# Shaping a minibinder against a putative peptidoglycan-binding protein

The target is a putative peptidoglycan-binding domain-containing protein from Cryptosporangium arvum, and the sequence used here may be a single domain of it. Its site combines helices, strands and neighbouring loops.

Target sequence: MKTNRVRNALSAALVTAGIAAGLGLTAEPALAASCTGTADRPNTNGKTRALIPAIGRDTNCTLGNGNQSSAVRALQDSLNRCHGAGLTVDGIYGARTATAVRNVQRGANIAQDGVYGPQTRNAMLWAHYYYSGGAFLTCGTYQ

Starting binder, 70 residues: DDAAGDFRMIRFKSKKGDEVFASVFRADPKDPNSYRAIIAIRNGDDIESKDVELKVSPSELKKAVKKLVD

Structure prediction before any mutation:
């Protein structure tokens, strides 16, 4: 059965272990501060990146009900682009954003608390955009 | 709750050994066989994704995604 059209895009950088090592965090979910903005997650193509919730460059942070920030906007955008959430991208972490996060968590078989954190970051797809012009390229894993 | 519990994350390796991660969700709330899949495929340093609509039963979703990749 053929039902589909295909959209292709290139490349991602694999970034592993270094985040955990750099922060000394264990797999145990230690307390993480609230994300305040975004960090670029560059693709190996040198032309595109994902915007990941962060404190400065540190992507080991959380978002939950009541947070208002560009970090929430980036999360909402990838939830829409890569997970079909249909959110208003308003930068406000409310009940609908929490539900969308919970849906991703359920689909990934991780704790369904509706709170974005490093486990959800690792479990979801992120939208990648060109630096020049800002066009969407592809969805990809955080790694 | 507006969001149905029909979200699925499908992970597998393709026949070529690429890592595949798919987010699959209902496309039409009136049609239980209508899905949209965002399929990310990692080929070493290269990543691509497919954005497709599927008309299959829920039990056939994984097979349909695998067929699109392989």
């Amino acid at each position: 059965m053929k039902t589909n059209r295909v959209r292709n895009a290139l490349s991602a950088a694999l970034v592993t272990a270094g985040i955990a090592a750099g922060l000394g965090l264990t797999a145990e979910p230690a307390l993480a501060a609230s994300c305040t903005g975004t960090a670029d997650r560059p693709n190996t193509n040198g032309k595109t990146r994902a915007l990941i919730p962060a404190i400065g460059r540190d992507t080991n942070c959380t978002l939950g009900n009541g947070n208002q920030s560009s970090a929430v906007r980036a999360l909402q955008d990838s939830l829409n682009r890569c997970h079909g959430a249909g959110l208003t991208v308003d930068g406000i972490y409310g009940a609908r954003t929490a539900t969308a996060v919970r849906n991703v968590q359920r689909g990934a078989n991780i704790a369904q608390d509706g709170v974005y954190g490093p486990q959800t970051r690792n479990a979801m797809l992120w939208a990648h955009y060109y630096y020049s012009g800002g066009a969407f390229l592809t969805c990809g894993t955080y790694q | 709750d507006d969001a149905a519990g029909d979200f699925r994350m499908i992970r597998f390796k393709s026949k070529k050994g690429d890592e595949v991660f798919a987010s699959v969700f209902r496309a039409d709330p009136k049609d239980p066989n209508s899905y949209r899949a965002i399929i990310a495929i990692r080929n070493g340093d290269d990543i691509e994704s497919k954005d497709v609509e599927l008309k299959v039963s829920p039990s056939e979703l994984k097979k349909a995604v695998k067929k699109l990749v392989d």

The binder meets this site with four strands. The first lies against the target's helix around Val104 and Gly107, the second and third cover the region of target Cys82, His83 and Leu125, and the fourth hydrogen-bonds to the target's strand at Thr138 and Cys139.

All structures and effects on binding are computed, not measured. Each candidate makes replacements in the parent, meaning the best binder so far.

## 1. Position 25

What happens with tryptophan in place of Phe25, on the second strand? Predicted affinity increases, and this candidate becomes the parent. Phenylalanine rests against target His83 and Gly84, and the larger indole also reaches Cys82. Elsewhere, binder Ile38 gains target Leu125, and binder Ile47 gains target His128. A broader ring probably covers this patch more fully.

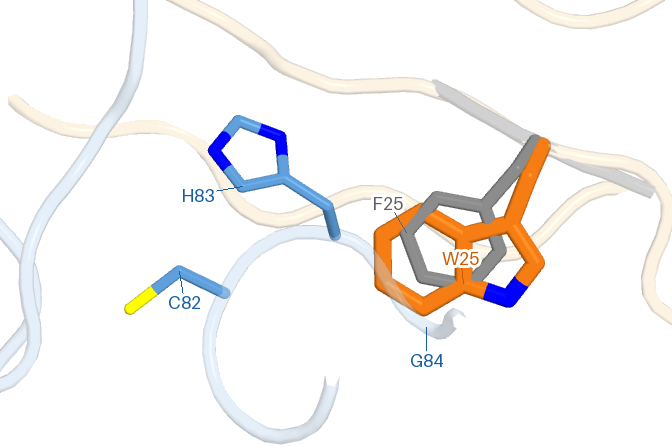
Tryptophan in place of Phe25 beside target Cys82, His83 and Gly84, with the old side chain gray, the new one orange and target residues blue. Throughout, dashed lines are the polar contacts of just the one model drawn; the discussion ignores those that don't recur across predictions.

## 2. Positions 21 and 48

What about glutamate in place of Phe21, on the second strand, with glutamine in place of Glu48, on the fourth? The candidate ranks far worse and is set aside. It cannot be placed reliably on the target. Phe21 lies against target Ala123, Leu125 and Thr141, while Glu48 only grazes the site. Burying a charge near that leucine is a plausible cost, but neither replacement is tested alone.

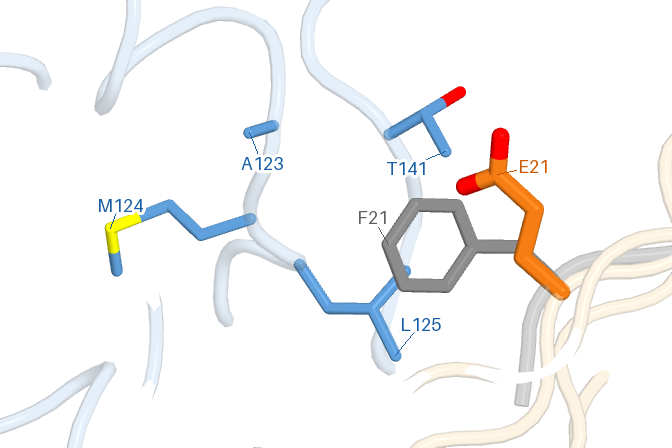
Glutamate in place of Phe21, laid onto the parent's pose, with target Ala123, Met124, Leu125 and Thr141.

## 3. Positions 4 and 8

How does the binder fare with valine in place of Ala4, in a loop, and isoleucine in place of Arg8, on the first strand? The pair is predicted to be very damaging, so the parent stays. Position 4 trades a faint contact with target Arg106 for Arg96, Thr99 and Ala100, and position 8 gives up its slight touch on target Gly107. Meanwhile binder Met9 loses target Val104 and Ala108, and binder Phe21 loses target Ala123. New contacts at the edge may come at the centre's expense.

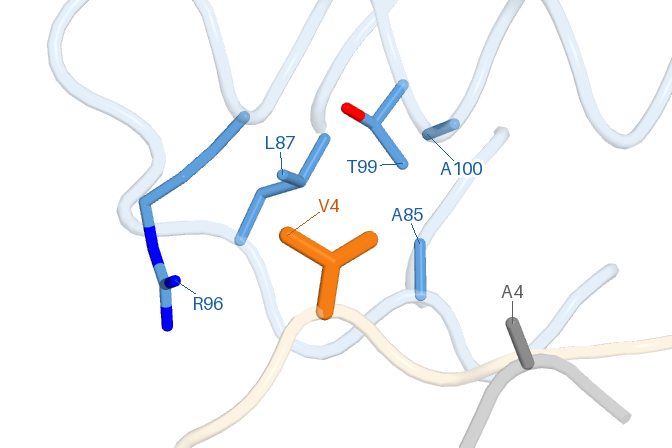
Valine in place of Ala4 near target Arg96, Thr99 and Ala100, with the old binder laid onto the new pose.

## 4. Position 7

What does tyrosine in place of Phe7 do on the first strand? It ranks higher and is carried forward. The ring stays against target His83 and Asn103, leaves Val104 and Gly107, and gains a hydrogen bond to His83. Binder Ser23 switches its own bond from that histidine to the backbone of target Cys82. The added hydroxyl seems to allow a better polar arrangement.

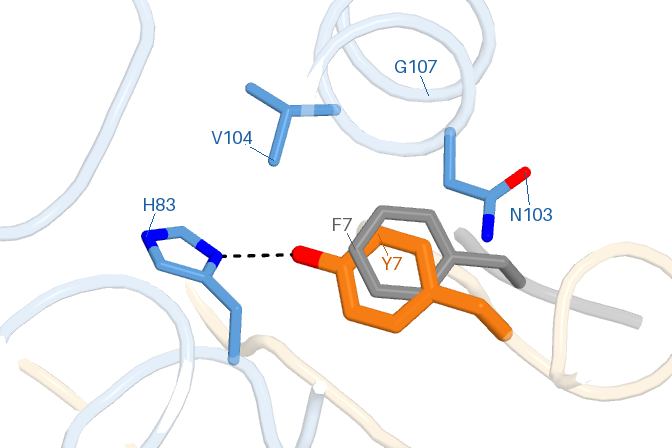
Tyrosine in place of Phe7, with target His83, Asn103, Val104 and Gly107.

## 5. Position 38

And threonine in place of Ile38, on the third strand? Predicted affinity decreases, and isoleucine stays. It touches target Cys82 and Cys139, whereas the smaller, more polar threonine reaches only Cys139. Reduced nonpolar contact may be the cost in this parent.

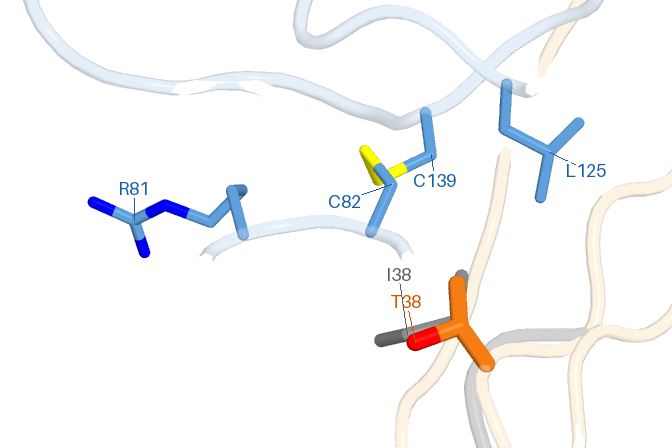
Threonine in place of Ile38, with target Arg81, Cys82, Leu125 and Cys139.

## 6. Position 21

Where does histidine in place of Phe21 rank? It ranks better, giving a new parent. The smaller ring keeps target Leu125 and Thr141 but lets go of Ala123, while binder Ala4 gains a backbone hydrogen bond to target Arg106. The local contacts do not explain the gain, though a smaller residue may let the binder settle differently.

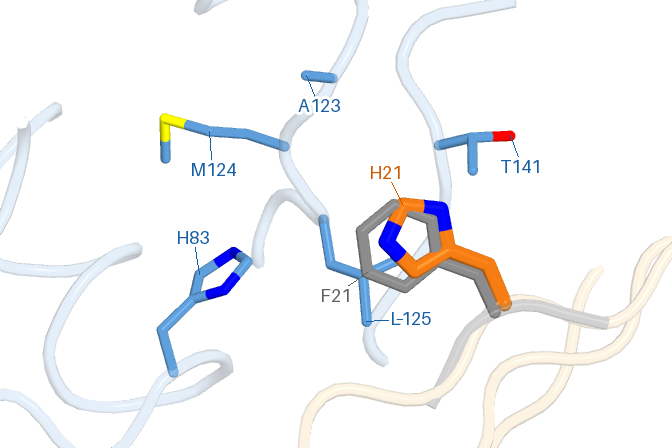
Histidine in place of Phe21, with target Ala123, Leu125 and Thr141 among its neighbours.

## 7. Positions 23 and 38

What follows from alanine in place of Ser23, on the second strand, together with threonine in place of Ile38? The pair is predicted to be tolerated, ranking about level, and the parent is kept. Alanine still touches target His83 but lacks serine's hydrogen bond to the Cys82 backbone. Binder Thr38 now bonds to that backbone and meets target Cys82, Leu125 and Cys139. One hydroxyl may be standing in for the other, although some contacts elsewhere are lost.

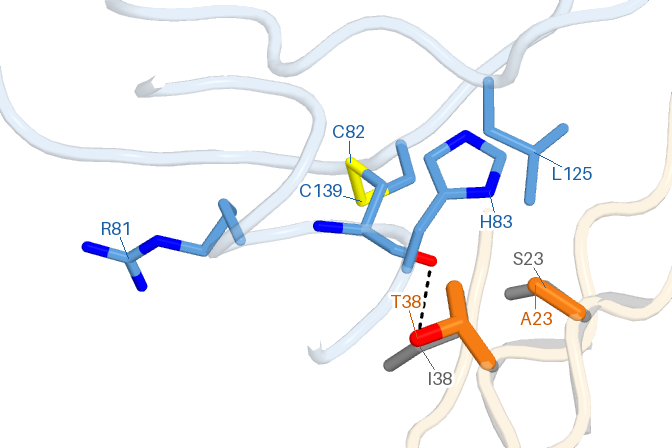
Alanine in place of Ser23 and threonine in place of Ile38, with target Cys82, His83, Leu125 and Cys139.

## 8. Position 9

How does phenylalanine in place of Met9, on the first strand, compare? It is expected to reduce affinity greatly and is dropped. Methionine lies along the target helix at Val104, Gly107 and Ala108. The ring exchanges Val104 for His83, and binder His21 loses target Leu125. A rigid, bulky group probably fits this surface less well than a flexible chain.

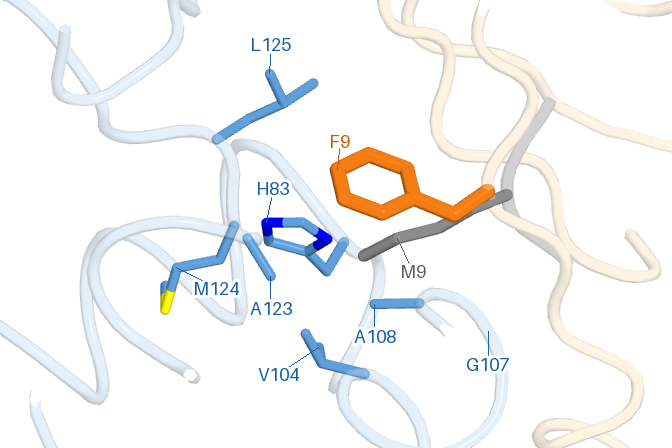
Phenylalanine in place of Met9, with target His83, Val104, Gly107 and Ala108.

## 9. Position 48

What comes of leucine in place of Glu48? The candidate ranks lower, so glutamate remains. Either side chain only brushes target Thr138 and Cys139, and the contacts offer no explanation. A hydrophobic group may be unwelcome where the target does so little to cover it.

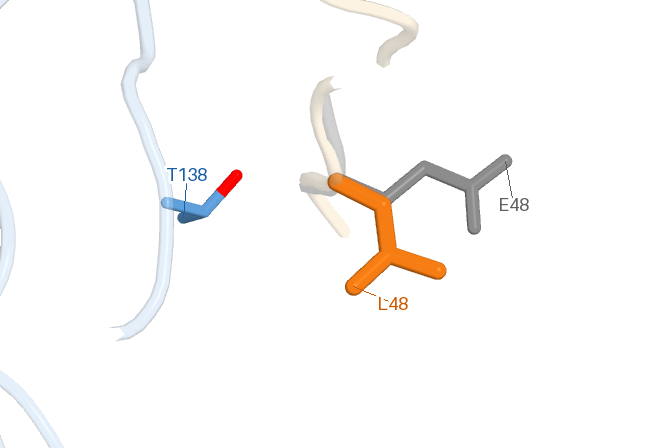
Leucine in place of Glu48, near target Thr138.

## 10. Position 48

And serine in place of Glu48? Predicted affinity is about unchanged, and the parent stays. Serine has the same marginal contact with target Thr138 and Cys139. The negative charge therefore seems dispensable, and the comparison with leucine suggests that polarity may matter more.

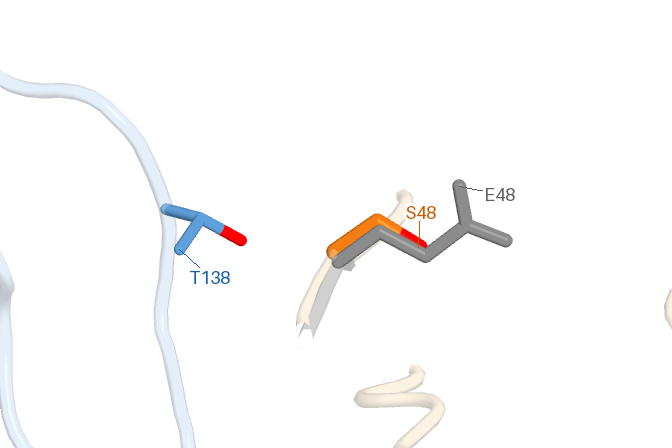
Serine in place of Glu48, near target Thr138.

## 11. Position 38

What does threonine in place of Ile38 do alone, now that the parent carries His21? It is predicted to be tolerated, with no real gain, and is not adopted. As in candidate 5, it keeps target Cys139 and loses Cys82, yet here the rank holds. The worth of that contact may be modest or depend on the surrounding residues.

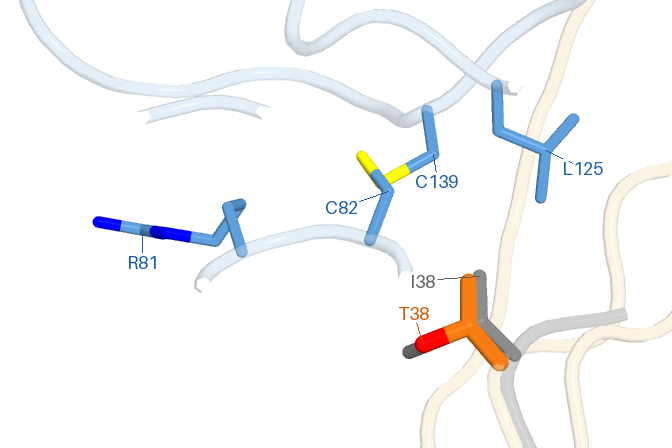
Threonine in place of Ile38, beside target Arg81, Cys82, Leu125 and Cys139.

## 12. Positions 3 and 11

What about glutamine in place of Ala3, in a loop, with methionine in place of Arg11, on the first strand? The candidate ranks about the same, and the parent stands. Position 3 makes no lasting contact either way. Arginine skims target Ala108 and Ala123, and methionine skims Gly107 and Ala108. Binder His21 gains a hydrogen bond to the backbone of target Ala123, without evident net benefit.

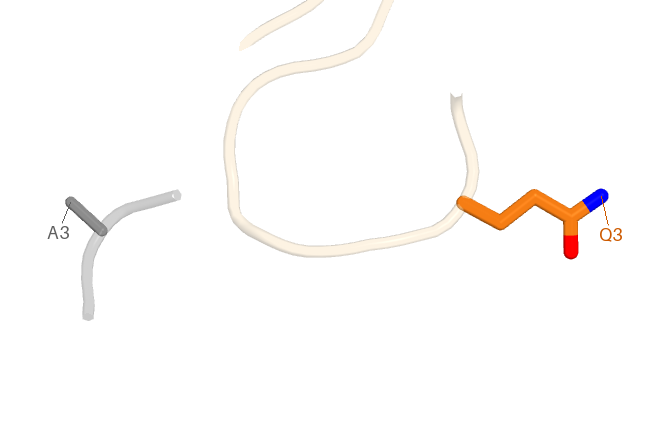
Glutamine in place of Ala3, with the old binder laid onto the new pose and no target residue close enough to draw.

## 13. Positions 21 and 23

How do leucine in place of His21 and threonine in place of Ser23 fare together? They are predicted to be advantageous, and both enter the parent. Leucine keeps target Leu125 and gives up Thr141. Threonine preserves serine's hydrogen bond to the target Cys82 backbone and its contact with His83 and, being a methyl group larger, also reaches Leu125. Better nonpolar cover of that target leucine is a likely reason, though the credit cannot be divided.

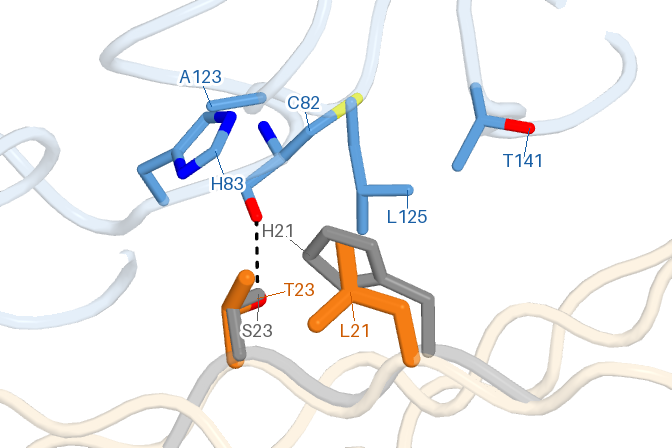
Leucine in place of His21 and threonine in place of Ser23, with target Cys82, His83, Ala123, Leu125 and Thr141.

## 14. Position 9

What is the effect of leucine in place of Met9? Predicted affinity decreases, and methionine is retained. Both meet target Val104, Gly107 and Ala108, so the partners alone do not account for it. Taken with phenylalanine, the result suggests that a slender, unbranched chain follows this helix best.

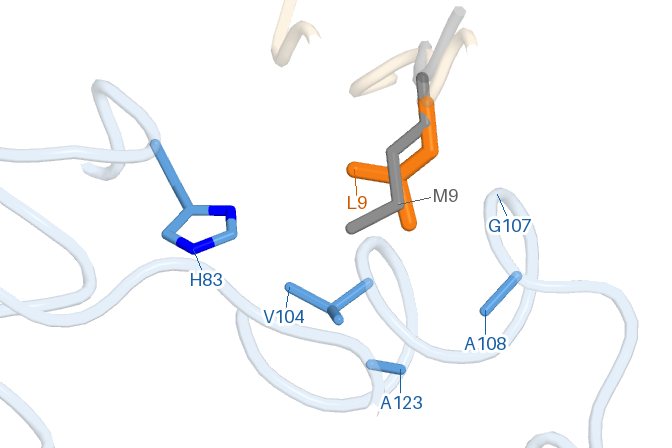
Leucine in place of Met9, with target Val104, Gly107 and Ala108 among its neighbours.

## 15. Position 11

Where does leucine in place of Arg11 leave the binder? It ranks far lower and is discarded. Arginine only grazes target Ala123, and leucine has no stable partner. Yet the binder shifts: its Arg42 loses a hydrogen bond to the target Thr141 backbone, and its Ile47 loses target Asn43 and His128. The effect appears indirect. Since methionine is tolerated in candidate 12, a long, flexible chain may matter more here than charge.

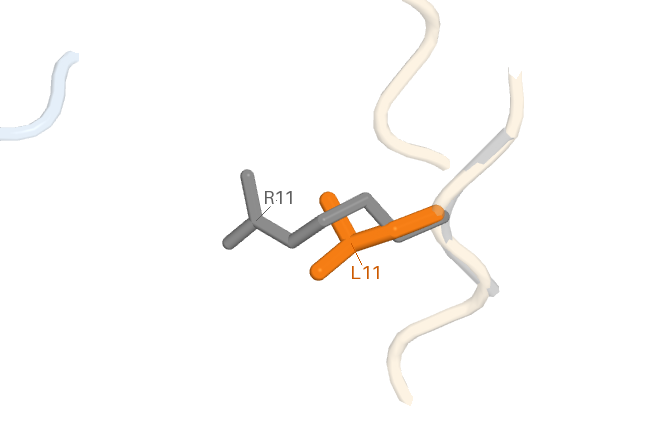
Leucine in place of Arg11, with the old binder laid onto the new pose and no target residue near enough to show.

## 16. Position 49

What happens with tyrosine in place of Ser49, on the fourth strand? It is predicted to be severely damaging, and serine stays. Serine hydrogen-bonds to target Thr138, through backbone and side chain alike, and to the backbone of Cys139. With tyrosine, no dependable complex emerges. The large ring probably cannot fit where the strands approach so closely.

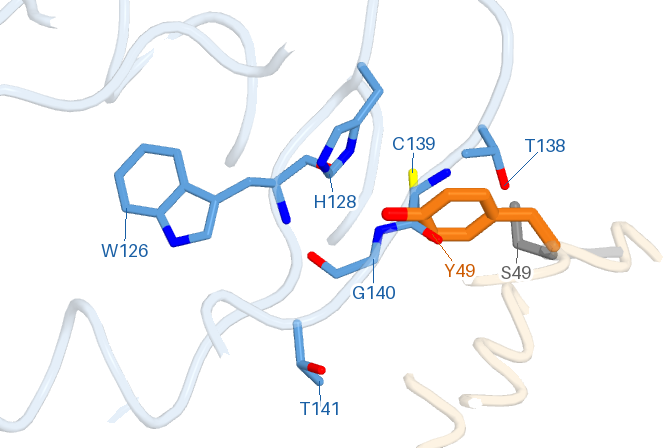
Tyrosine in place of Ser49, laid onto the parent's pose, near target His128, Thr138 and Cys139.

## 17. Positions 7 and 21

What results from phenylalanine in place of Tyr7 with histidine in place of Leu21? Predicted affinity decreases sharply, and the parent is unchanged. Position 7 loses its hydrogen bond to target His83 and touches only Asn103, while position 21 moves from target Leu125 to Thr141. The binder shifts, and although its Met9 gains a backbone bond to target Gly107, its Thr23 and Trp25 both lose target Cys82. Each residue has appeared in an earlier parent, so the damage may come from loosening the hold on target His83 and Leu125 at once.

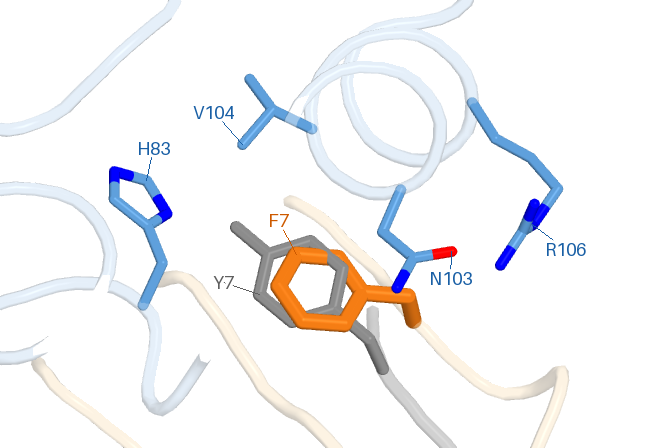
Phenylalanine in place of Tyr7, with target His83, Asn103, Val104 and Arg106.

## 18. Positions 11 and 48

How about leucine in place of Arg11 alongside glutamine in place of Glu48? The candidate ranks far worse and is not kept. Both original residues sit at the fringe of the interface, and the variant's placement is too uncertain to interpret. Leu11 alone ranks far lower in this same parent and could suffice as the cause, leaving glutamine's share unknown.

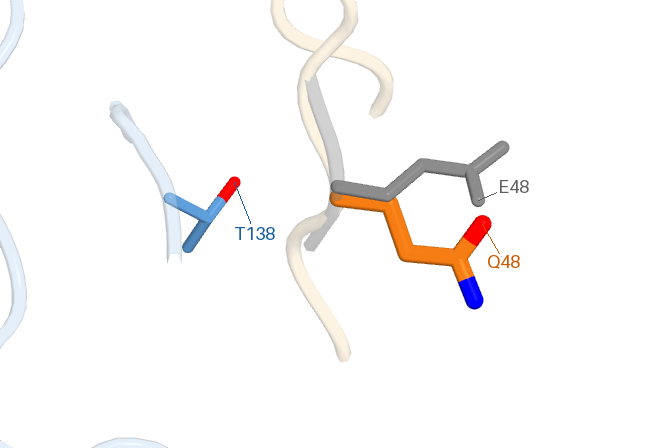
Glutamine in place of Glu48, near target Thr138.

## 19. Position 40

What does arginine in place of Ala40 do on the third strand? It is expected to reduce affinity steeply, so alanine remains. Alanine's methyl group sits against target Leu125, whereas the variant finds no convincing bound position. A long, charged side chain probably lacks both room and water in this nonpolar spot.

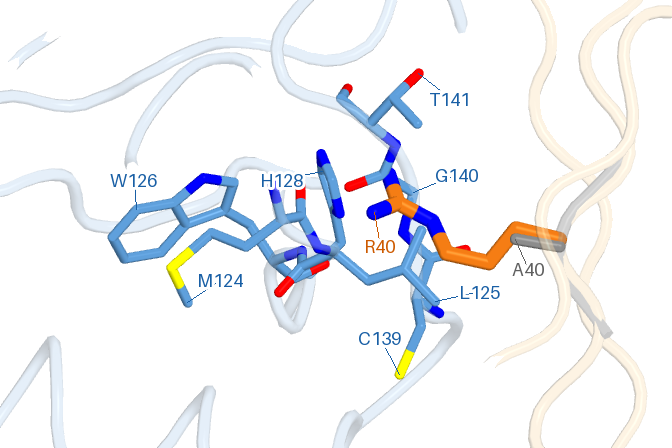
Arginine in place of Ala40, laid onto the parent's pose, near target Leu125, Trp126, Cys139 and Thr141.

## What this target wants

The best design is candidate 13, which ranks far better than the start and has a confidently predicted interface. It carries tyrosine in place of Phe7, leucine in place of Phe21, threonine in place of Ser23 and tryptophan in place of Phe25.

Final binder: DDAAGDYRMIRFKSKKGDEVLATVWRADPKDPNSYRAIIAIRNGDDIESKDVELKVSPSELKKAVKKLVD

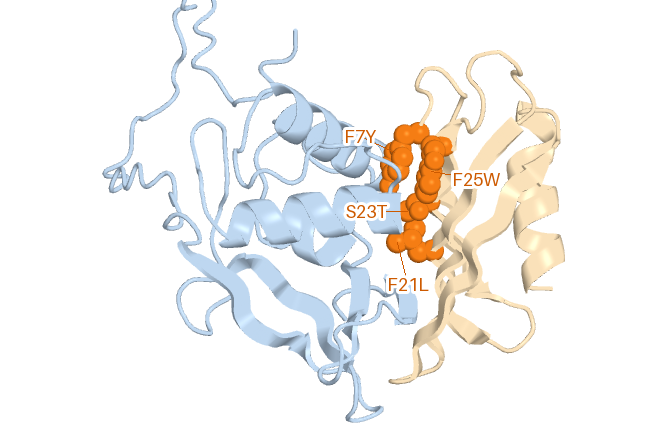
The final complex, with the target pale blue, the binder pale orange and the side chains that differ from the start as orange spheres.

Around target Cys82 and His83, the predictions favor aromatic cover combined with hydroxyl groups: a broad ring at binder position 25, tyrosine at 7 bonding to the histidine, and threonine at 23 bonding to the cysteine's backbone. Around target Leu125, they favor compact side chains with nonpolar surface, supplied by binder Leu21, Thr23, Ile38 and Ala40, though threonine at 38 is sometimes tolerated. Along the target helix from Val104 to Ala108, they prefer flexible methionine at binder position 9.

At the other side of the modelled interface, the binder's small Ser49 bonds to target Thr138 and Cys139, its Arg42 to target Thr141 and Gln143, and its Asp45 to target Thr44. Binder Ile47 adds nonpolar contact with target Asn43, His128 and Thr138. Of these binder positions only 49 is varied, so the others' roles rest on the structure alone.

The predictions disfavor bulk at binder positions 40 and 49, a ring or branch at 9, leucine at 11 or 48, and possibly a negative charge at 21. They also counsel care at the fringe, where a residue that hardly meets the target can still influence how the whole binder sits.